A nanobody against rice chloroplast thioredoxin Y

The target was the thioredoxin domain of chloroplastic thioredoxin Y from Oryza sativa subsp. japonica: VQAKKQTFSSFDELLEKSEKPVLVDFYATWCGPCQYMVPILQEVSEKLGDKIQVVKIDTEKYTSIANRYQIEALPTFIIFKNGKPCHRFEGALPANQLIQQIESALE

The starting binder was a nanobody: QLQLVESGGGLVQAGGSMRLSCAASGTIIDSLVGWHRQAPGKQRELVAKILGDDTDYDDSVKGRFTISRDNTKNTVYLQMNSLKVEDTAVYYCAAWFGGGRIRRYWGQGTQVTVSS

Predicted starting complex, target first:
């Protein structure tokens, strides 16, 4: 909560300042498929860390951000390039499919 | 798909009580279910939520409202006591439901009007 509240006030700044695309994982702690994605995001971050930044947003704590991006499914992933959303997808998926989504967005 | 139907709203005098029901078309035993309300000119706000045996309430209703559920009827209730004019709103039921993709489903709402 504390770090994510600080990150929330910095979320727009993070998107503006990032020199590489940002994958945002919108999740909730009670969400089973969201928890399934934890080790998968870790694997993907290790494989693609030079190419993308991964950020997690707890939608129950950051309701104004969740409302801004109209989050009505969990998990929801949005990839930002140059501060703008360019790719959006929903639901848990295995690492190879997540990498495919990310690589498609980076093209 | 999940359908949610709210009922139990109406006109009540301040200080009175009212019970809202939210009937689901499928099992919601493992779902996070919430009651939200939207007063005229205001944004929709969460009032109470329930997941399993865990409940949580907005400070404005704590001690006056109780969320509960009956899993055999796939129904969630909001018992509203000591009603105030400020509680006047359309009340919506919402449930997060699904498998690998959890979606939020909304009912169409039920009007609660508290008169002085």
């Amino acid at each position: 909560v504390q770090a994510k509240k600080q990150t929330f006030s910095s979320f727009d700044e993070l998107l503006e300042k990032s020199e590489k695309p940002v994958l945002v994982d919108f999740y909730a702690t009670w969400c089973g498929p969201c928890q399934y994605m934890v080790p998968i995001l870790q694997e993907v971050s290790e494989k693609l860390g030079d190419k993308i930044q991964v950020v997690k947003i707890d939608t129950e704590k950051y309701t104004s951000i969740a409302n801004r991006y109209q989050i009505e499914a969990l998990p929801t992933f949005i990839i930002f390039k140059n501060g703008k959303p360019c790719h959006r997808f929903e639901g848990a998926l295995p690492a190879n499919q997540l990498i495919q989504q990310i690589e498609s967005a980076l093209e | 798909q999940l359908q949610l139907v709210e009922s139990g709203g109406g006109l009540v005098q301040a200080g009175g009580s009212m019970r809202l029901s939210c009937a689901a078309s499928g099992t919601i035993i493992d779902s996070l279910v919430g009651w939200h309300r939207q007063a005229p000119g205001k944004q929709r706000e969460l009032v109470a939520k329930i997941l399993g045996d865990d409940t949580d309430y907005d400070d404005s209703v704590k001690g006056r409202f109780t969320i509960s559920r009956d899993n055999t009827k796939n129904t969630v209730y909001l018992q509203m006591n000591s009603l105030k004019v400020e509680d006047t709103a359309v009340y919506y039921c919402a449930a997060w439901f699904g498998g690998g993709r959890i979606r939020r489903y909304w009912g169409q709402g039920t009007q609660v009007t508290v008169s002085s």

The site consisted mostly of target loops, around W30, E60, I71 to P75, and G91 and A92, with P33 in a helix and E90 in a strand. The binder's CDR3 loop ran along it, while CDR1 and CDR2 met target W30. Numbering is sequential along each chain, not an antibody scheme.

All structures and outcomes here were computed from models of the interface, not measured. Each design changed the binder and was compared with the parent, the best design up to then.

1. The first change was R to S at position 104 in CDR3, where arginine held target E72 by a salt bridge and a backbone hydrogen bond. Computed binding went down sharply. Serine only grazed E72, and a new salt bridge from binder R103 to target E90 apparently could not compensate.

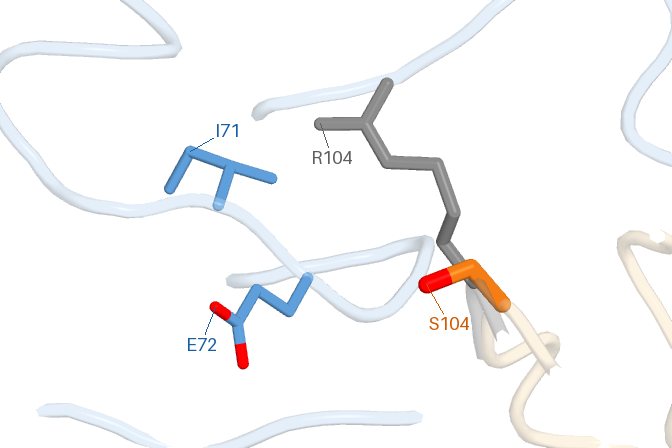
R to S at position 104, with the old side chain gray, the new one orange, and target I71 and E72 blue. These views use one predicted model apiece and draw its polar contacts as dashes; the text counts only contacts that most of the models share.

2. This design combined G to D at position 99, which brushed target P33, with R to Q at position 104, the partner of target E72. The modelled interface deteriorated. Aspartate found no lasting contact, and neutral glutamine hardly reached E72, a likely source of the loss.

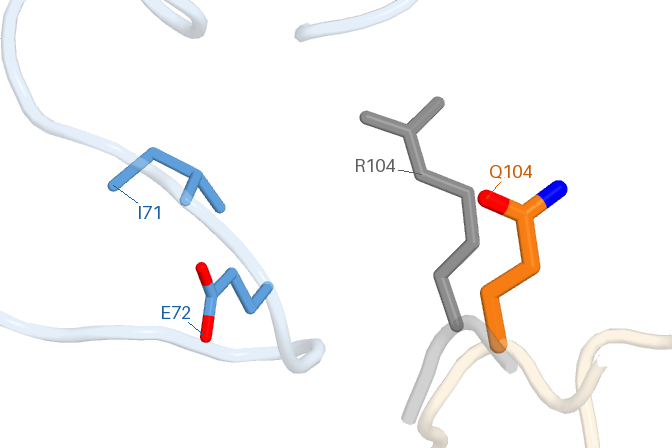
R to Q at position 104, beside target I71 and E72.

3. Next came W to V at position 96 and G to Y at position 100, both in CDR3. The tryptophan lay against target W30, E72, A73 and L74, and the glycine backbone hydrogen-bonded to target A92. Predicted binding fell steeply. The binder could not be placed reliably, so no contacts could explain the fall.

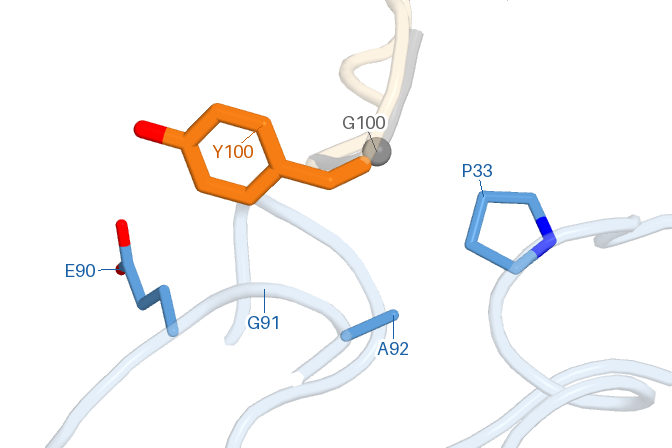
G to Y at position 100, with target P33, E90, G91 and A92.

4. The same residues, facing the target's W30 patch and A92, became W to Q at position 96 and G to N at position 100. This was predicted to diminish binding greatly. The placement was again uncertain, possibly because the broad tryptophan ring was gone.

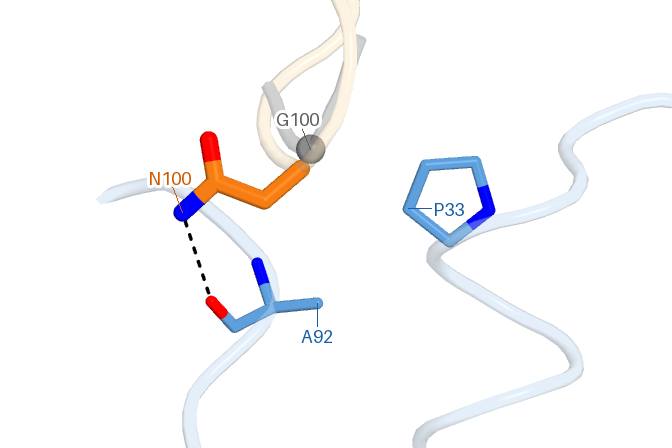
G to N at position 100, near target P33 and A92.

5. In CDR1, L to M at position 32 replaced a residue resting on target W30. The modelled interface improved, and this design became the parent. Methionine kept that contact, while binder I102 lost its own with W30. The flexible, unbranched chain may have fitted the ring better.

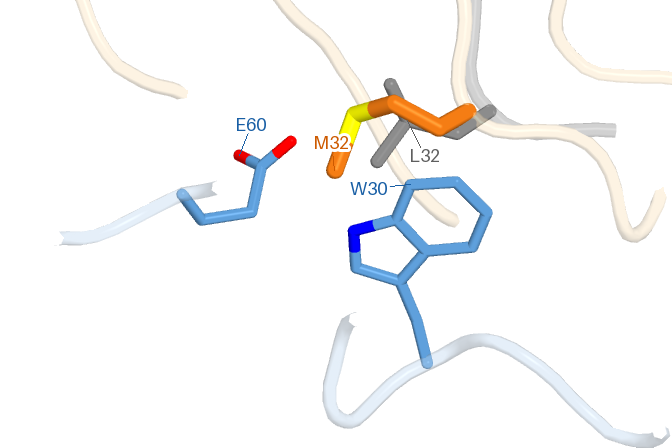
L to M at position 32, with target W30 and E60.

6. L to K at position 51 in CDR2 and W to I at position 96 both altered neighbours of target W30. Computed binding dropped a long way. No dependable pose emerged; adding charge while removing aromatic surface plausibly spoiled a hydrophobic cluster.

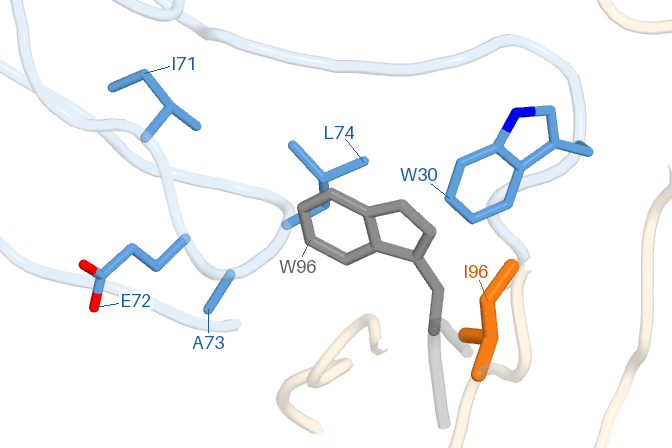
W to I at position 96, with target W30 and I71 to L74.

7. M to E at position 32, against target W30, accompanied R to I at position 101 in CDR3, where arginine touched target A73 and G91 and paired with E90. Predicted binding held level, and the parent stayed. Glutamate hydrogen-bonded to W30 but approached the like charge of target E60. Isoleucine lay on E90 and G91, while binder R103 took over the salt bridge. Gains and costs may have cancelled.

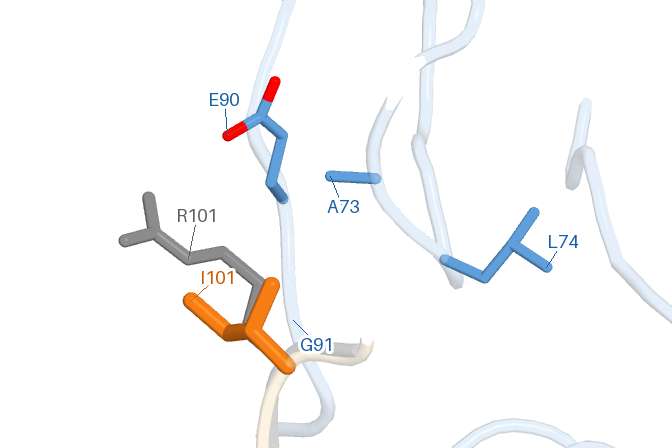
R to I at position 101, with target A73, L74, E90 and G91.

8. G to R at position 99, at the edge of target P33, came with I to L at position 102, which contacted P33 and bonded to the backbone of target L74. Computed binding went up, and both changes were carried forward. Arginine made no stable contact, whereas leucine kept the old interactions and added target W30 and C31. That packing was a plausible cause, though neither change was tested alone.

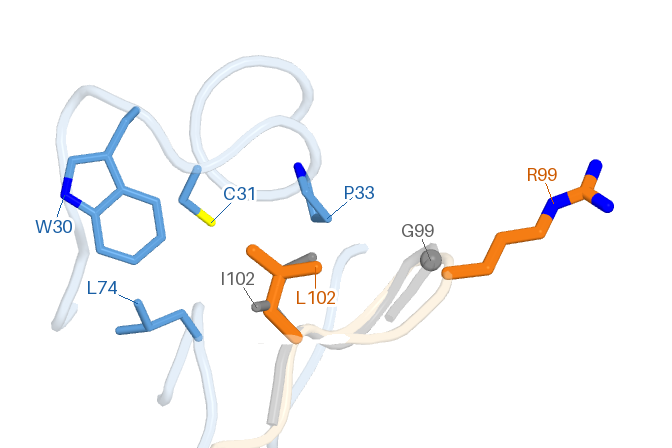
I to L at position 102 and G to R at position 99, with target W30, C31, P33 and L74.

9. W to V at position 96, spanning target W30 and E72 to L74, was paired with R to F at position 104, the salt bridge to E72. The modelled interface deteriorated badly. Valine reached only W30, which binder L51 no longer touched. Phenylalanine kept the backbone bond and met E72 and L74, but this seemingly could not replace the lost tryptophan and charge.

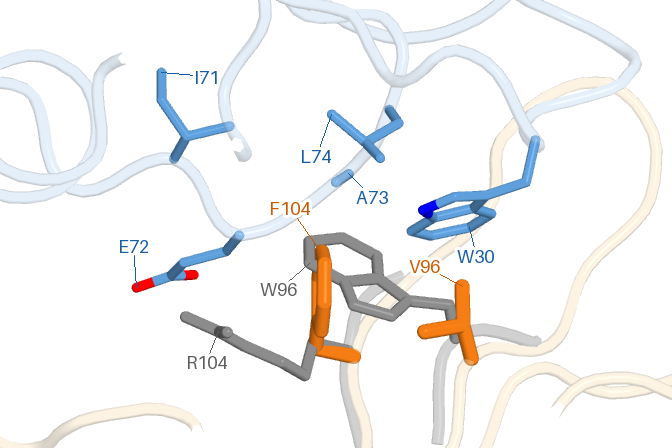
W to V at position 96 and R to F at position 104, with target W30 and I71 to L74.

10. Here the changes were L to F at position 51, on target W30, and L to M at position 102, on target W30, C31 and P33. Predicted binding declined. Both residues kept their partners, so the contacts did not explain the result.

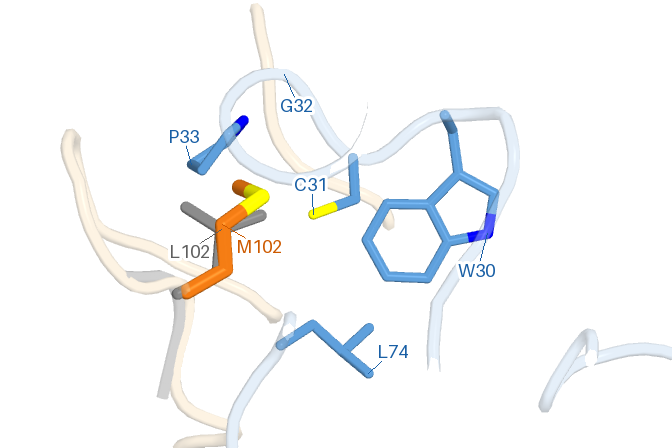
L to M at position 102, with target W30 to P33 and L74.

11. R to Y at position 101 and R to K at position 104 replaced the arginines paired with target E90 and E72. Computed binding went down. Tyrosine touched target A73 and G91, and lysine kept the backbone bond, but both salt bridges vanished. Positive charge alone was apparently insufficient at position 104.

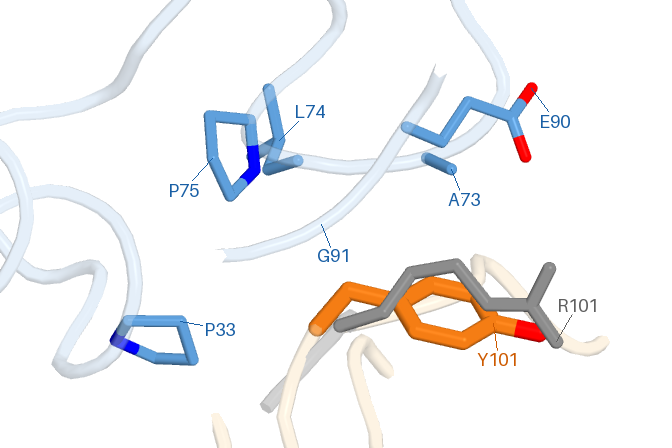
R to Y at position 101, with target A73, E90 and G91 among its neighbours.

12. L to W at position 102 enlarged the residue sitting against target W30, C31 and P33. It was predicted to diminish binding severely. The partners and the backbone bond to target L74 persisted, leaving the cause unclear, though the ring may have been too bulky.

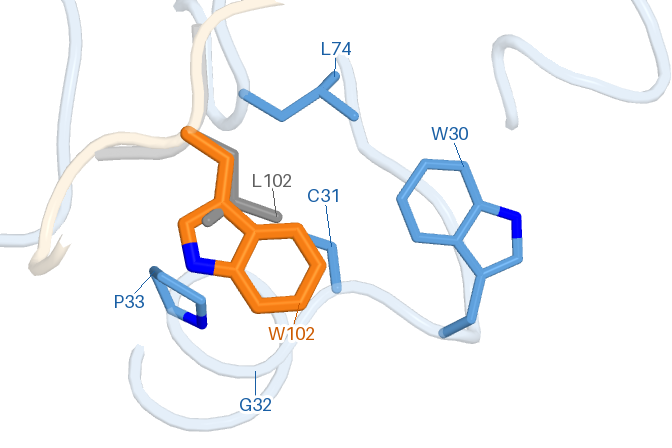
L to W at position 102, with target W30 to P33 and L74.

13. G to L at position 100 and R to H at position 104 changed residues bonded to target A92 and E72, respectively. The modelled interface became far poorer. The binder shifted, with leucine merely skimming target E90 and histidine skimming E72. Losing the backbone bonds and the salt bridge probably loosened the loop.

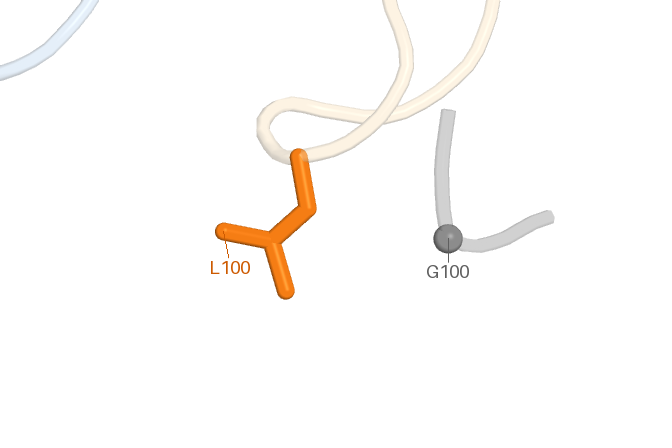
G to L at position 100, with the old binder laid onto the new pose and no target residue near enough to draw.

14. M to P at position 32 altered the CDR1 contact with target W30. Predicted binding weakened. Proline still touched W30, so the contacts gave no explanation; its short, rigid ring may have suited the loop less well.

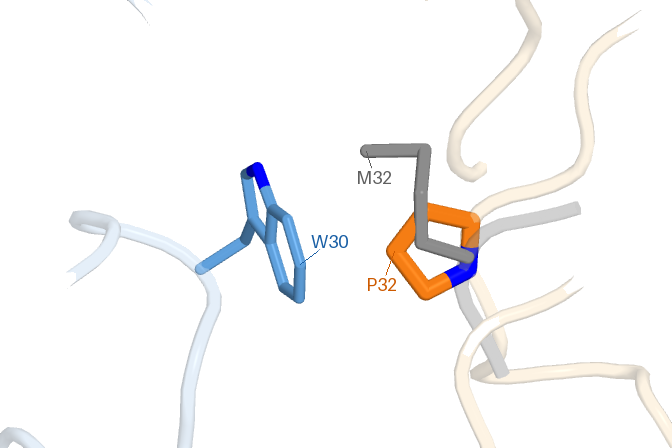
M to P at position 32, beside target W30.

15. K to R at position 49, the CDR2 salt bridge to target E60, joined W to H at position 96, which lay across target W30 and E72 to L74. The modelled interface deteriorated. Arginine preserved the bridge, but histidine retained only W30, making the smaller ring the likelier cause.

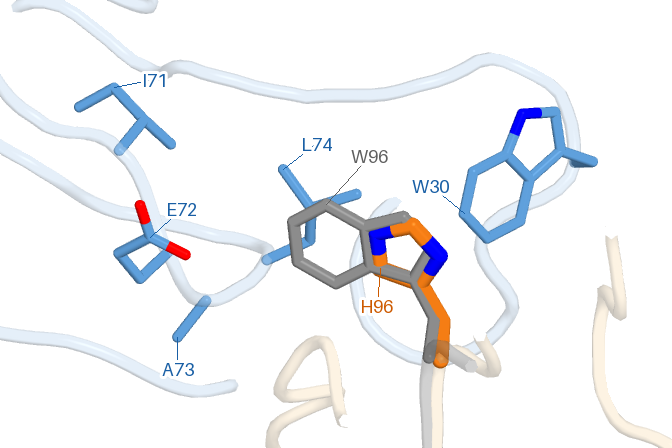
W to H at position 96, with target W30 and I71 to L74.

16. F to V at position 97, which had no persistent target contact, came with R to V at position 101, which met target A73, E90 and G91. The pair was predicted to boost binding and gave the new parent. Binder V97 also lacked a stable contact, V101 rested on E90 and G91, and R103 took over the E90 salt bridge. That division of labour may have helped, but neither change was isolated.

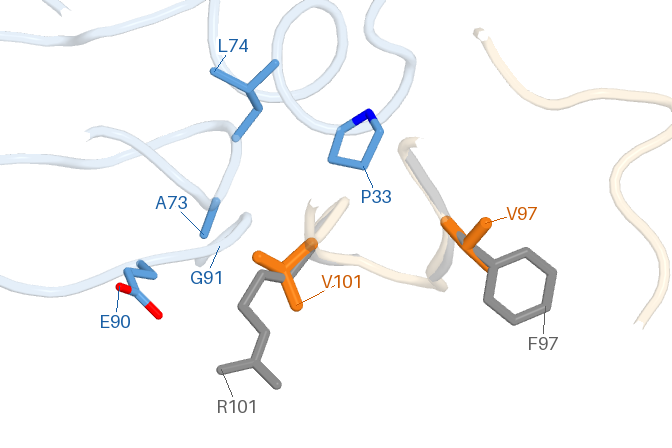
R to V at position 101 and F to V at position 97, with target P33, A73, L74, E90 and G91.

17. G to L at position 100, whose backbone bonded to target A92, was now made alone. Computed binding was essentially unchanged, and the parent stayed. The bond survived, suggesting that glycine was dispensable and that histidine was the likelier problem in design 13, although the parents differed.

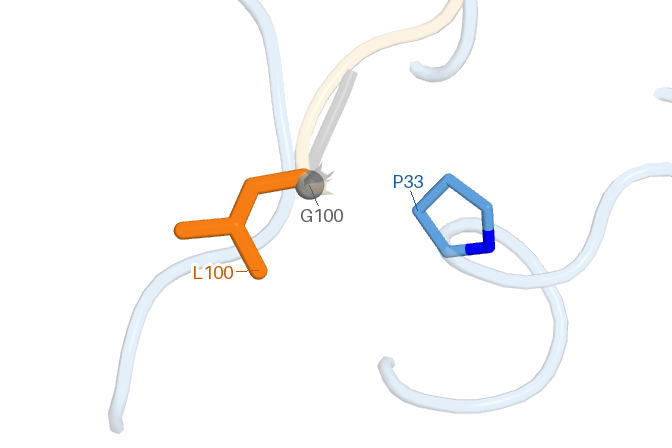
G to L at position 100, near target P33.

18. V to I at position 101 lengthened a side chain lying on target E90 and G91. The modelled interface was about as good as before, so valine remained. Isoleucine also reached target A73, apparently to little benefit.

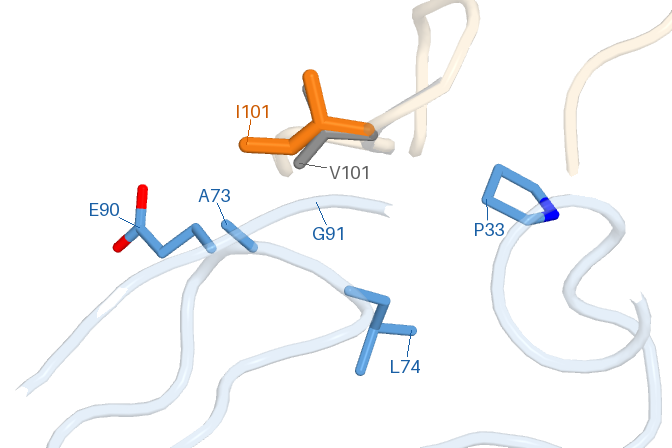
V to I at position 101, with target P33, A73, L74, E90 and G91.

The best was design 16, which carried M32, V97, R99, V101 and L102. Its interface was confidently modelled, and its predicted binding was far better than at the start. Its sequence was: QLQLVESGGGLVQAGGSMRLSCAASGTIIDSMVGWHRQAPGKQRELVAKILGDDTDYDDSVKGRFTISRDNTKNTVYLQMNSLKVEDTAVYYCAAWVGRGVLRRYWGQGTQVTVSS

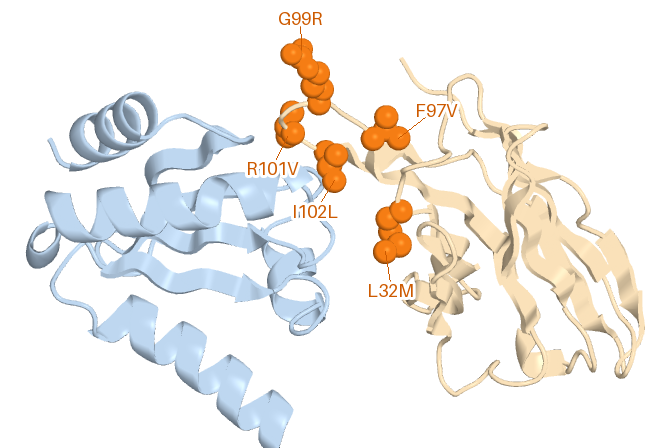
The final complex, with the target pale blue, the binder pale orange, and side chains that differ from the start as orange spheres.

For this target, the predictions favored a hydrophobic cluster around target W30: methionine at binder position 32, leucine at 51, tryptophan at 96 and leucine at 102. They also favored a CDR3 whose backbone at 100, 102 and 104 hydrogen-bonded to target A92, L74 and E72. The target's acidic residues were met by binder K49 at E60, R103 at E90, and R104 with framework W106 at E72. With R103 supplying the charge, binder position 101 accepted valine or isoleucine, and position 100 tolerated leucine.

The predictions argued against proline at binder position 32 and tryptophan at 102. Above all, they favored keeping binder W96 and R104, since every design that replaced either lost computed binding, although W96 was never changed alone.